Scientist: The target is a MerR-family DNA-binding transcriptional regulator from Fibrobacter: MSKPSNDAKNAEQKLYSMREVCKRTGFPYETLKFYCNKGLVPNLKRSEGNYRLFDENDIGWIESLKCLRRCGMSIEEMQRYKDLCMQGRKSIPEHRKILAEKLENLRKEQEKIQASIDFILWKNNLYNDIESGKVPYKSFLLKNPDKE

The starting minibinder is: GLSEEELIELFEKKYEQDEPGVYGEMIEIAEILIKKAKKAGIKDAEELLKLTLKQVKKLQNPKLIKDEEDYKETREEIKTLMELVKIEVKNN

The two are predicted to dock like this:
């Protein structure tokens, strides 16, 4: 009996339904359908009954779309990003520009969050000192305002 | 007048209460948001909000919820769609 194990033969494309993709990726069904209708999964296939079918590459790309959403990309920004990806490696400089803009925005939001955390920590330490008697209670909302 | 951001925050507050008494309010908020998105020309937000409205109406009608898994999936749908709406509104 000859050795039948040919990796090229075993690489036959498997196709997955919308429900199977939702289960694998955690995407809610109507959200994934919306993404597909916006052209965000450009290589999806259609069955004879016009049902959407996805291969492993499509699933990997859908996981990337979750990351783009997490980065705060709008639908239009995701469509632009997808179009650049379809152009291949020559698009890398434009990809970097888009990602750099999102990184800058995320860092600005991180700075705002950190400032809020710092204020809360400072305020809690002040309240600890007040409750222990180290510092008197003072408030800007009372008739005797304090120096900052 | 509440702003789009204020209406989204109110919608999310009602969503987190997770009780039937808030679905009517969530529907009203979504309808106001749809009108605002249409007036502002933000088509993707309008479309996402219409999908959201459909899902909230599903929660309000007990005949449309088949079981606990269907309930959980419908709630997750609403959450995800509103996350997308927030991004669209913020970017416009």
């Amino acid at each position: 009996m000859s050795k039948p194990s040919n990796d090229a033969k075993n690489a036959e494309q498997k196709l997955y339904s919308m429900r199977e993709v939702c289960k694998r990726t955690g995407f809610p069904y109507e959200t994934l359908k919306f993404y597909c209708n916006k052209g965000l999964v450009p290589n999806l296939k259609r069955s004879e009954g016009n049902y959407r079918l996805f291969d492993e590459n499509d699933i990997g790309w859908i996981e990337s779309l979750k990351c783009l959403r997490r980065c705060g990309m709008s639908i239009e920004e995701m469509q632009r990003y997808k179009d650049l990806c379809m152009q291949g490696r020559k698009s890398i400089p434009e990809h970097r520009k888009i990602l750099a803009e999102k990184l800058e925005n995320l860092r600005k939001e991180q700075e705002k969050i950190q400032a809020s955390i710092d204020f809360i920590l400072w305020k809690n330490n002040l309240y600890n000192d007040i409750e222990s008697g180290k510092v008197p209670y003072k408030s800007f909302l009372l008739k005797n305002p304090d120096k900052e | 007048g509440l702003s789009e951001e204020e209406l989204i925050e109110l919608f999310e507050k009602k969503y987190e209460q997770d009780e039937p008494g808030v679905y009517g309010e969530m529907i009203e908020i979504a309808e106001i948001l749809i009108k605002k998105a249409k007036k502002a020309g933000i088509k993707d937000a309008e479309e996402l909000l219409k999908l959201t409205l459909k899902q909230v109406k599903k929660l309000q009608n007990p005949k449309l919820i088949k079981d606990e898994e269907d309930y959980k999936e419908t709630r997750e749908e609403i959450k995800t769609l509103m996350e997308l709406v927030k991004i669209e509104v913020k970017n416009n």

Every structure and effect on binding here is a computational prediction, not a measurement.

Does changing binder T to S at position 80, E to T at 88 and K to H at 90 improve predicted affinity over the start, our reference?

Colleague: On binder helix 4, T80 touches target P28 and T31, E88 meets target S74 and I75, and K90 pairs with target E109. Predicted affinity is far poorer. No reliable complex emerges, and no single substitution can be blamed.

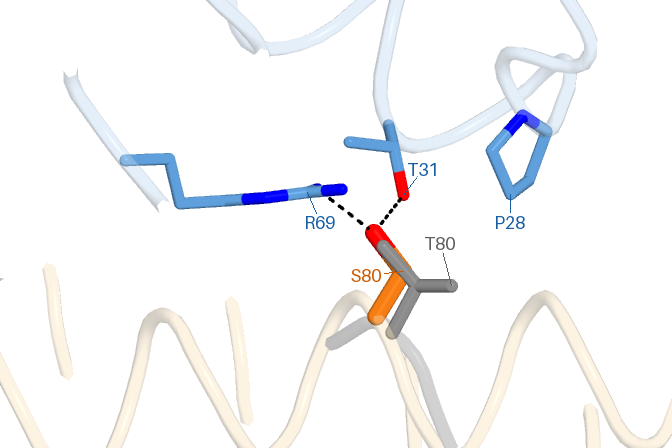
T to S at position 80 near target P28, T31 and R69, with the old side chain gray, the new orange and target residues blue. Only one of the repeated predictions is pictured each time, with dashes for its possible hydrogen bonds; some don't hold up in repeat predictions, and the text doesn't count them.

Scientist: Tell me whether E to L at position 47, L to R at 48 and L to V at 84 gain or lose predicted affinity.

Colleague: On helix 3, E47 and L48 rest against target F34, with E47 also salt-bridging target K38; L84 touches target Y35 and R69. The mutant loses heavily in predicted affinity. Its placement is uncertain, perhaps because charge pairing and hydrophobic packing both suffer.

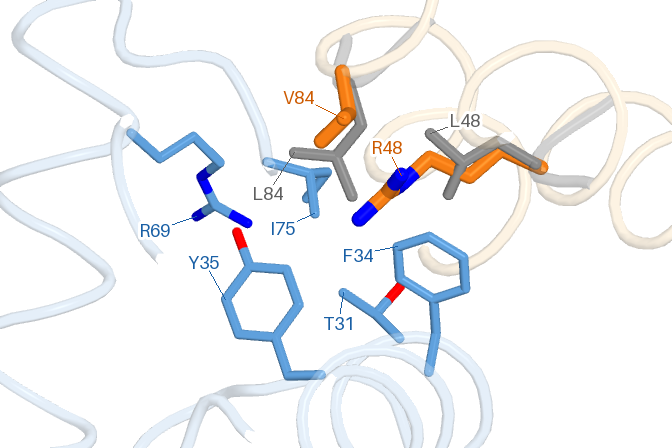
L to V at position 84 and L to R at 48, overlaid on the reference pose near target F34, Y35 and R69.

Scientist: Does E to S at position 88 enhance modelled affinity?

Colleague: Besides its packing, E88 hydrogen-bonds to target I75's backbone. Modelled affinity is diminished. Serine, probably too short, holds no steady contact. Binder N91 trades target G72 and S74 for target E77, while binder E83 pairs with target R69.

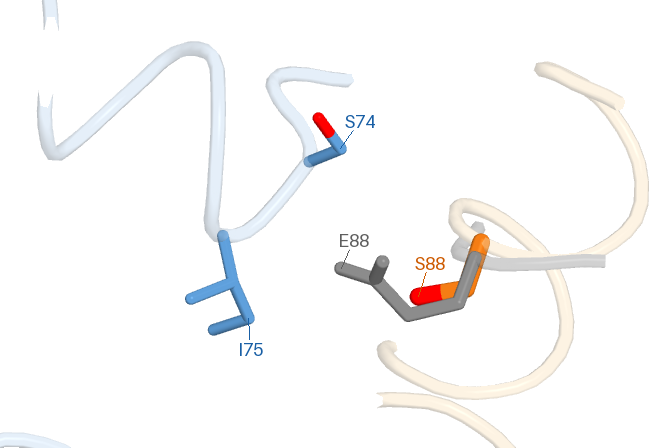
E to S at position 88 beside target S74 and I75.

Scientist: Does E to R at position 88 give better predicted affinity?

Colleague: This replaces the same backbone-binding glutamate. Predicted affinity is far poorer, with no dependable pose. Arginine has length, but its side chain cannot accept a backbone hydrogen bond, which may matter here.

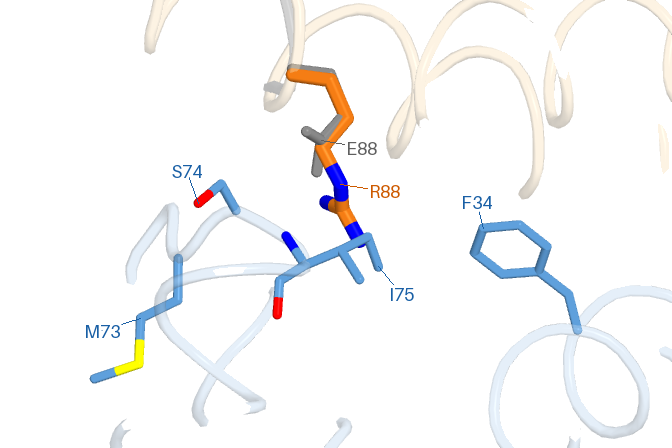
E to R at position 88, overlaid on the reference pose near target S74 and I75.

Scientist: Do L to W at position 48, E to N at 77 and L to T at 84 gain or lose computed affinity?

Colleague: L48 and L84 touch target F34, Y35 and R69. Binder E77 hydrogen-bonds to the backbone of target Y29, E30 and T31, and to T31's side chain. The computed loss is large. No trustworthy arrangement remains, possibly because both that network and the leucine packing are disturbed.

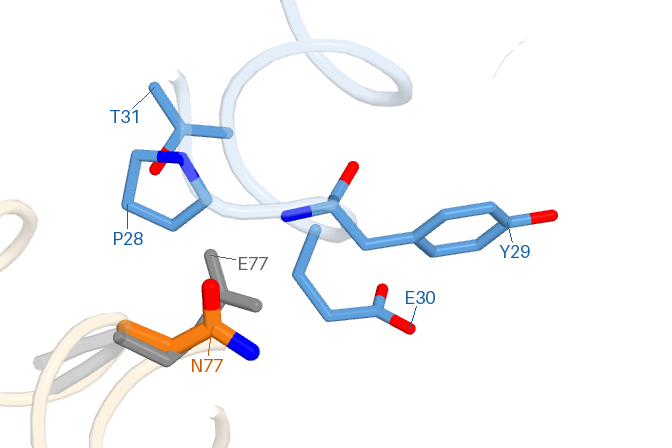
E to N at position 77 beside target P28 through T31.

Scientist: Does E to D at position 77 show enhanced predicted affinity?

Colleague: Alongside those bonds, E77 leans against target P28 and E30. Predicted affinity is comparable, so the reference stays. Aspartate keeps all but the bond to target Y29, which binder E73 picks up. A carboxylate seems to suit the exposed backbone amides at this target helix's start.

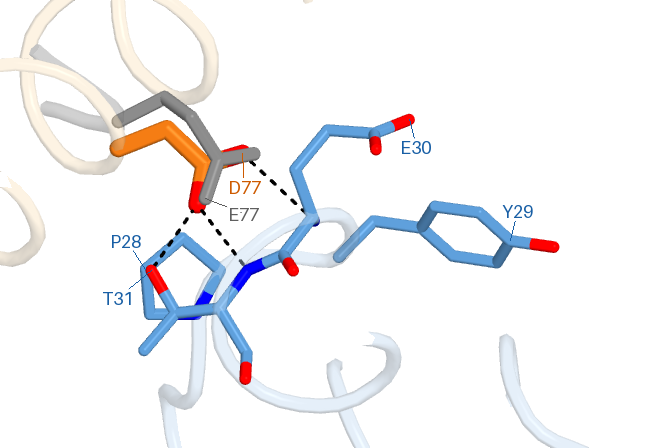
E to D at position 77 beside target P28 through T31.

Scientist: Does E to Y at position 88 give better modelled affinity?

Colleague: Again, the glutamate holds target S74 and I75. Modelled affinity is far poorer, and the binder's position is unresolved. Like serine and arginine, tyrosine lacks the carboxylate this site apparently prefers.

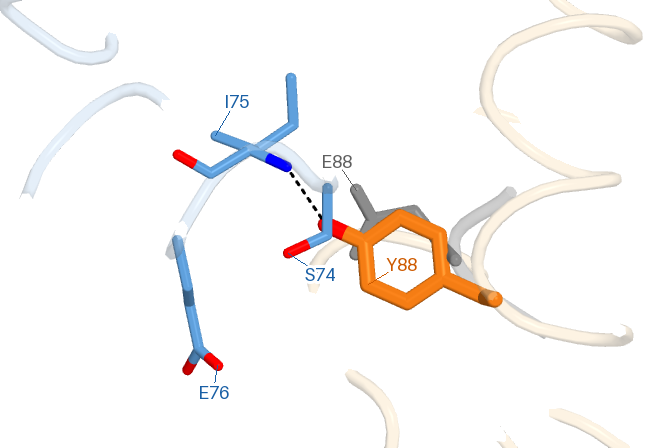
E to Y at position 88 beside target S74, I75 and E76.

Scientist: Is predicted affinity gained or lost with L to I at position 51, E to G at 77 and T to V at 80?

Colleague: L51 touches target F34, while E77 and T80 engage target P28 through T31. Predicted affinity drops steeply, without a credible pose. Glycine cannot reproduce the glutamate's bonds, though the other substitutions may contribute.

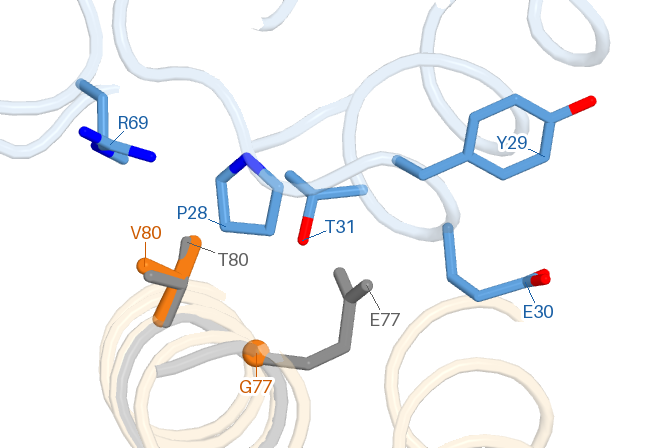
E to G at position 77 and T to V at 80, overlaid on the reference pose near target P28 through T31.

Scientist: Do D to M at position 44, E to L at 77 and N to Y at 91 enhance computed affinity?

Colleague: D44 pairs with target K38, E77 caps the target helix, and N91 bonds to target G72's backbone. Computed affinity is greatly diminished. No clear binding mode appears, plausibly because several polar anchors vanish together.

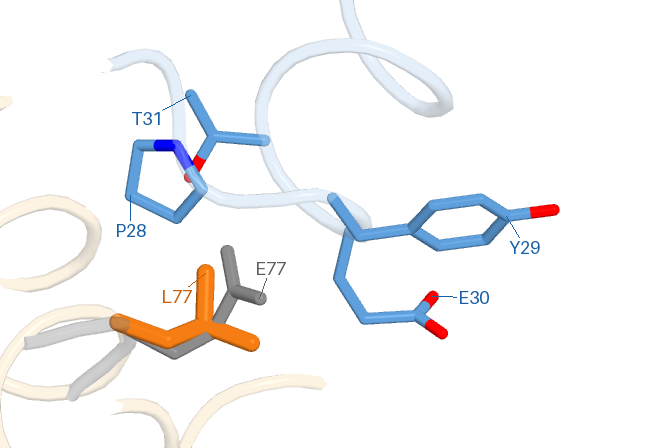
E to L at position 77, overlaid on the reference pose near target P28 through T31.

Scientist: Does L to I at position 84 give better predicted affinity?

Colleague: L84 lies against target Y35 and R69. Yes, predicted affinity is better, and this becomes the reference. Isoleucine touches the same residues, so contacts don't explain the gain; its branching may fit more snugly.

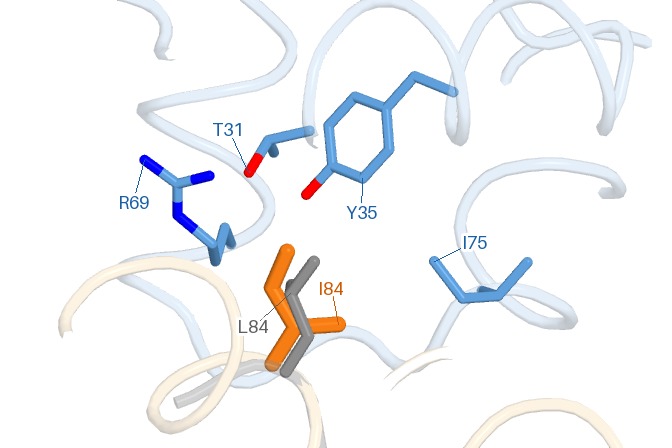
L to I at position 84 near target Y35, R69 and I75.

Scientist: Do E to R at position 76, K to Y at 90 and N to L at 91 gain or lose modelled affinity?

Colleague: Binder E76 grazes target P28, K90 salt-bridges target E109, and N91 touches target S74. Modelled affinity falls sharply. R76 bonds to target G26's backbone and L91 keeps its neighbor, but Y90 only brushes E109. The missing salt bridge may contribute.

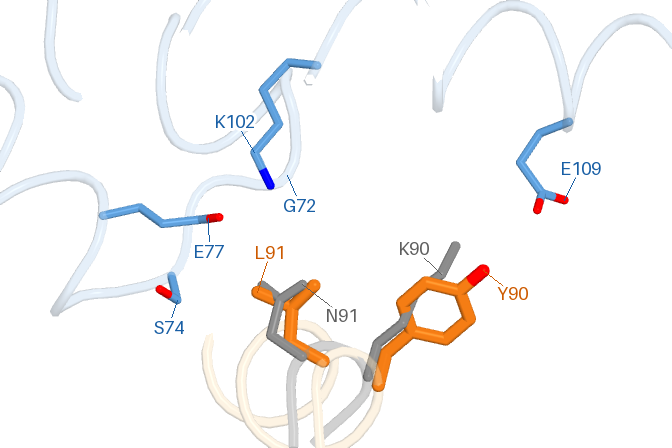
N to L at position 91 and K to Y at 90 near target S74 and E109.

Scientist: Does D to I at position 44 enhance predicted affinity?

Colleague: Here D44 touches target F34 and I75 and pairs with target K38. Predicted affinity is much diminished, with no settled pose. Isoleucine cannot complement the lysine's charge, which is the likely cost.

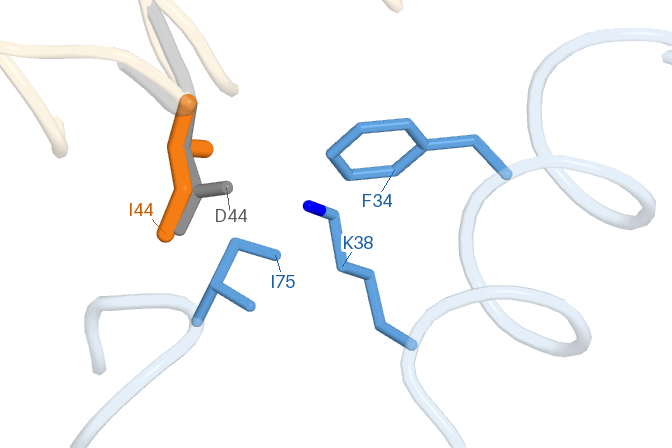
D to I at position 44, overlaid on the reference pose near target F34, K38 and I75.

Scientist: Do Q to P at position 55, I to V at 87 and K to G at 90 give better computed affinity?

Colleague: Q55 skims target E30, I87 touches target R69, G72 and S74, and K90 pairs with target E109. No, computed affinity is poorer. V87 loses R69, while P55 and G90 hold no lasting contacts and may also destabilize their helices.

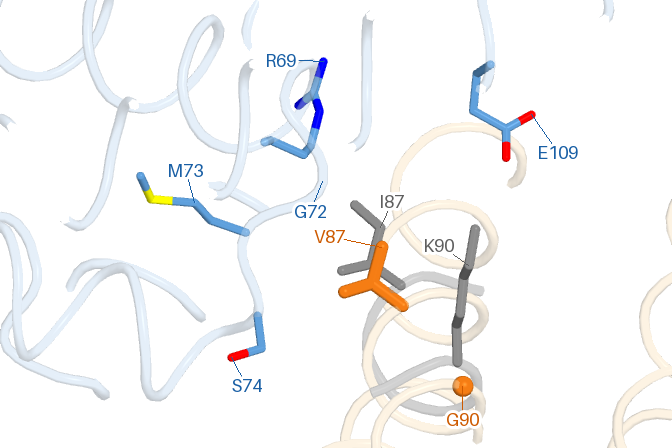
I to V at position 87 and K to G at 90 near target R69, G72 and E109.

Scientist: Do E to D at position 9, K to R at 54 and T to D at 80 gain or lose predicted affinity?

Colleague: E9 and K54 have no steady target partners; T80 touches target P28 and T31. The mutant gains predicted affinity, and all three substitutions enter the reference. D80 keeps that packing, hydrogen-bonds to T31 and joins binder E83 in salt-bridging target R69. With D9 and R54 still unengaged, D80 is the likeliest contributor, though no mutant isolates it.

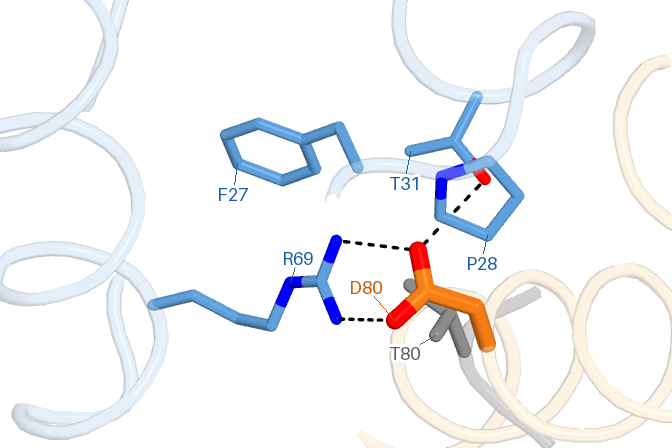
T to D at position 80 near target P28, T31 and R69.

Scientist: Does I to F at position 84 enhance modelled affinity?

Colleague: I84 now touches target Y35, R69 and I75. Modelled affinity is greatly diminished. Phenylalanine additionally reaches target M78, and binder R54 pairs with target E30, but binder E77 loses its bond to target T31's side chain. The ring may be too bulky, shifting the helix.

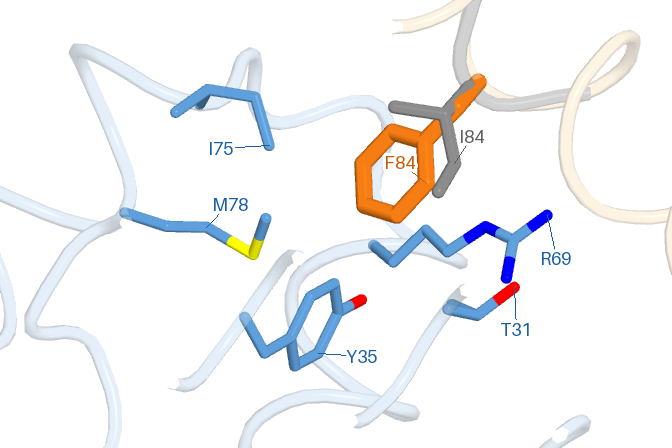
I to F at position 84 near target Y35, R69, I75 and M78.

Scientist: Does E to N at position 76 give better predicted affinity?

Colleague: Binder E76 only grazes target P28. Predicted affinity is about equal, so the reference stays. Asparagine brushes target G26 and P28, probably too lightly to matter.

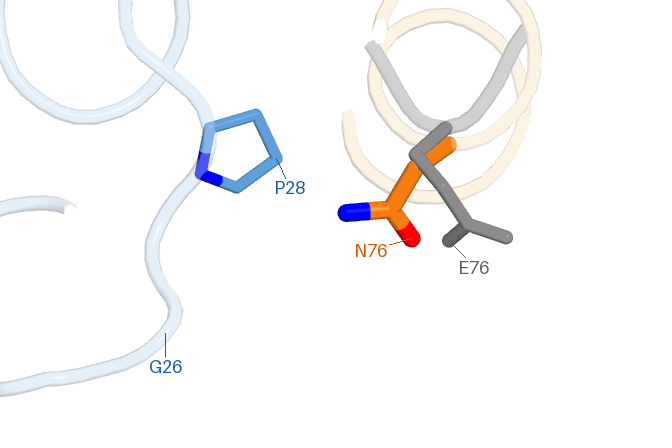
E to N at position 76 near target G26 and P28.

Scientist: Is computed affinity gained or lost with L to Q at position 48, E to D at 76 and I to L at 84?

Colleague: L48 covers target F34, E76 skims target P28, and I84 meets target Y35, R69 and I75. The computed loss is large, leaving no reliable pose. Leucine at 84 supported a pose earlier, so I suspect polar glutamine beside F34.

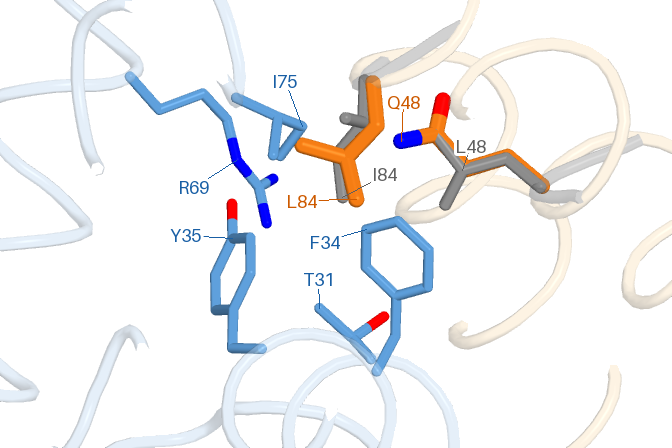
I to L at position 84 and L to Q at 48, overlaid on the reference pose near target F34, Y35 and R69.

Scientist: Do E to D at position 47, D to E at 80 and L to M at 81 enhance predicted affinity?

Colleague: E47 contacts target F34 and K38, D80 bonds to target T31 and R69, and L81 grazes T31. No, predicted affinity is diminished. M81 reaches target E30, but D47 and L51 lose F34, and E80 loses both polar interactions. Acid length seems to matter as well as charge.

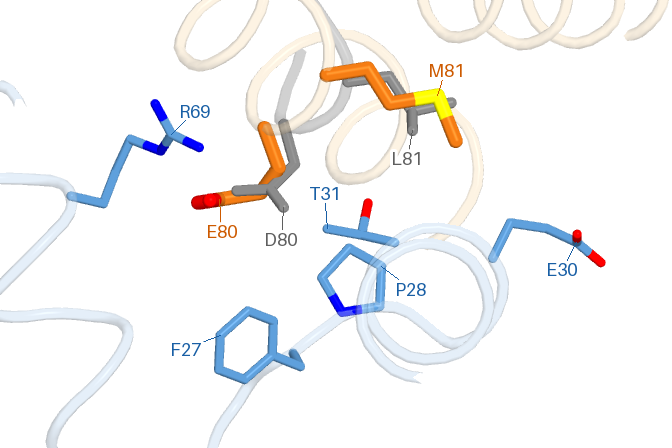
D to E at position 80 and L to M at 81 near target E30, T31 and R69.

Scientist: Which design is best overall?

Colleague: The reference carrying D9, R54, D80 and I84, predicted to bind far better than the start: GLSEEELIDLFEKKYEQDEPGVYGEMIEIAEILIKKAKKAGIKDAEELLKLTLRQVKKLQNPKLIKDEEDYKETREEIKDLMEIVKIEVKNN

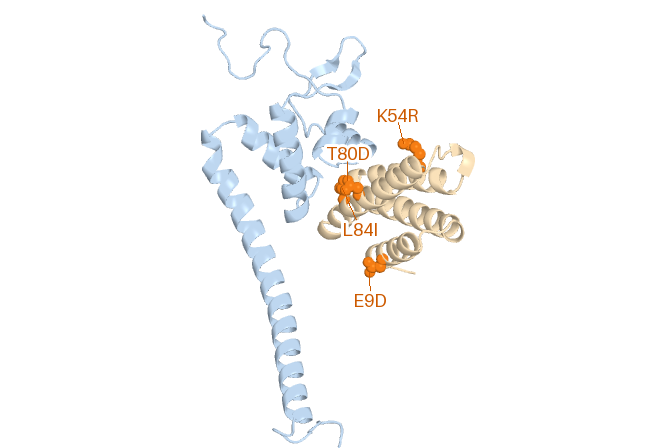
The final complex, with the target pale blue, the binder pale orange and changed side chains as orange spheres.

Scientist: What does this target want from a binder?

Colleague: The predictions favor acids around compact hydrophobic packing. On binder helix 3, D44 and E47 pair with target K38, while L48 and L51 cover target F34. On helix 4, E or D at 77 caps the backbone around target E30, D80 and E83 engage target R69, and E88 holds target I75's backbone. Between them, I84 fits against target Y35, R69 and I75, and I87 against target R69 and G72.

They argue most directly against isoleucine at 44, phenylalanine at 84 and replacing glutamate at 88. Less certainly, since the substitutions come in groups, they disfavor losing the acid at 77, the leucine at 48 or the lysine at 90, and putting proline or glycine in these helices.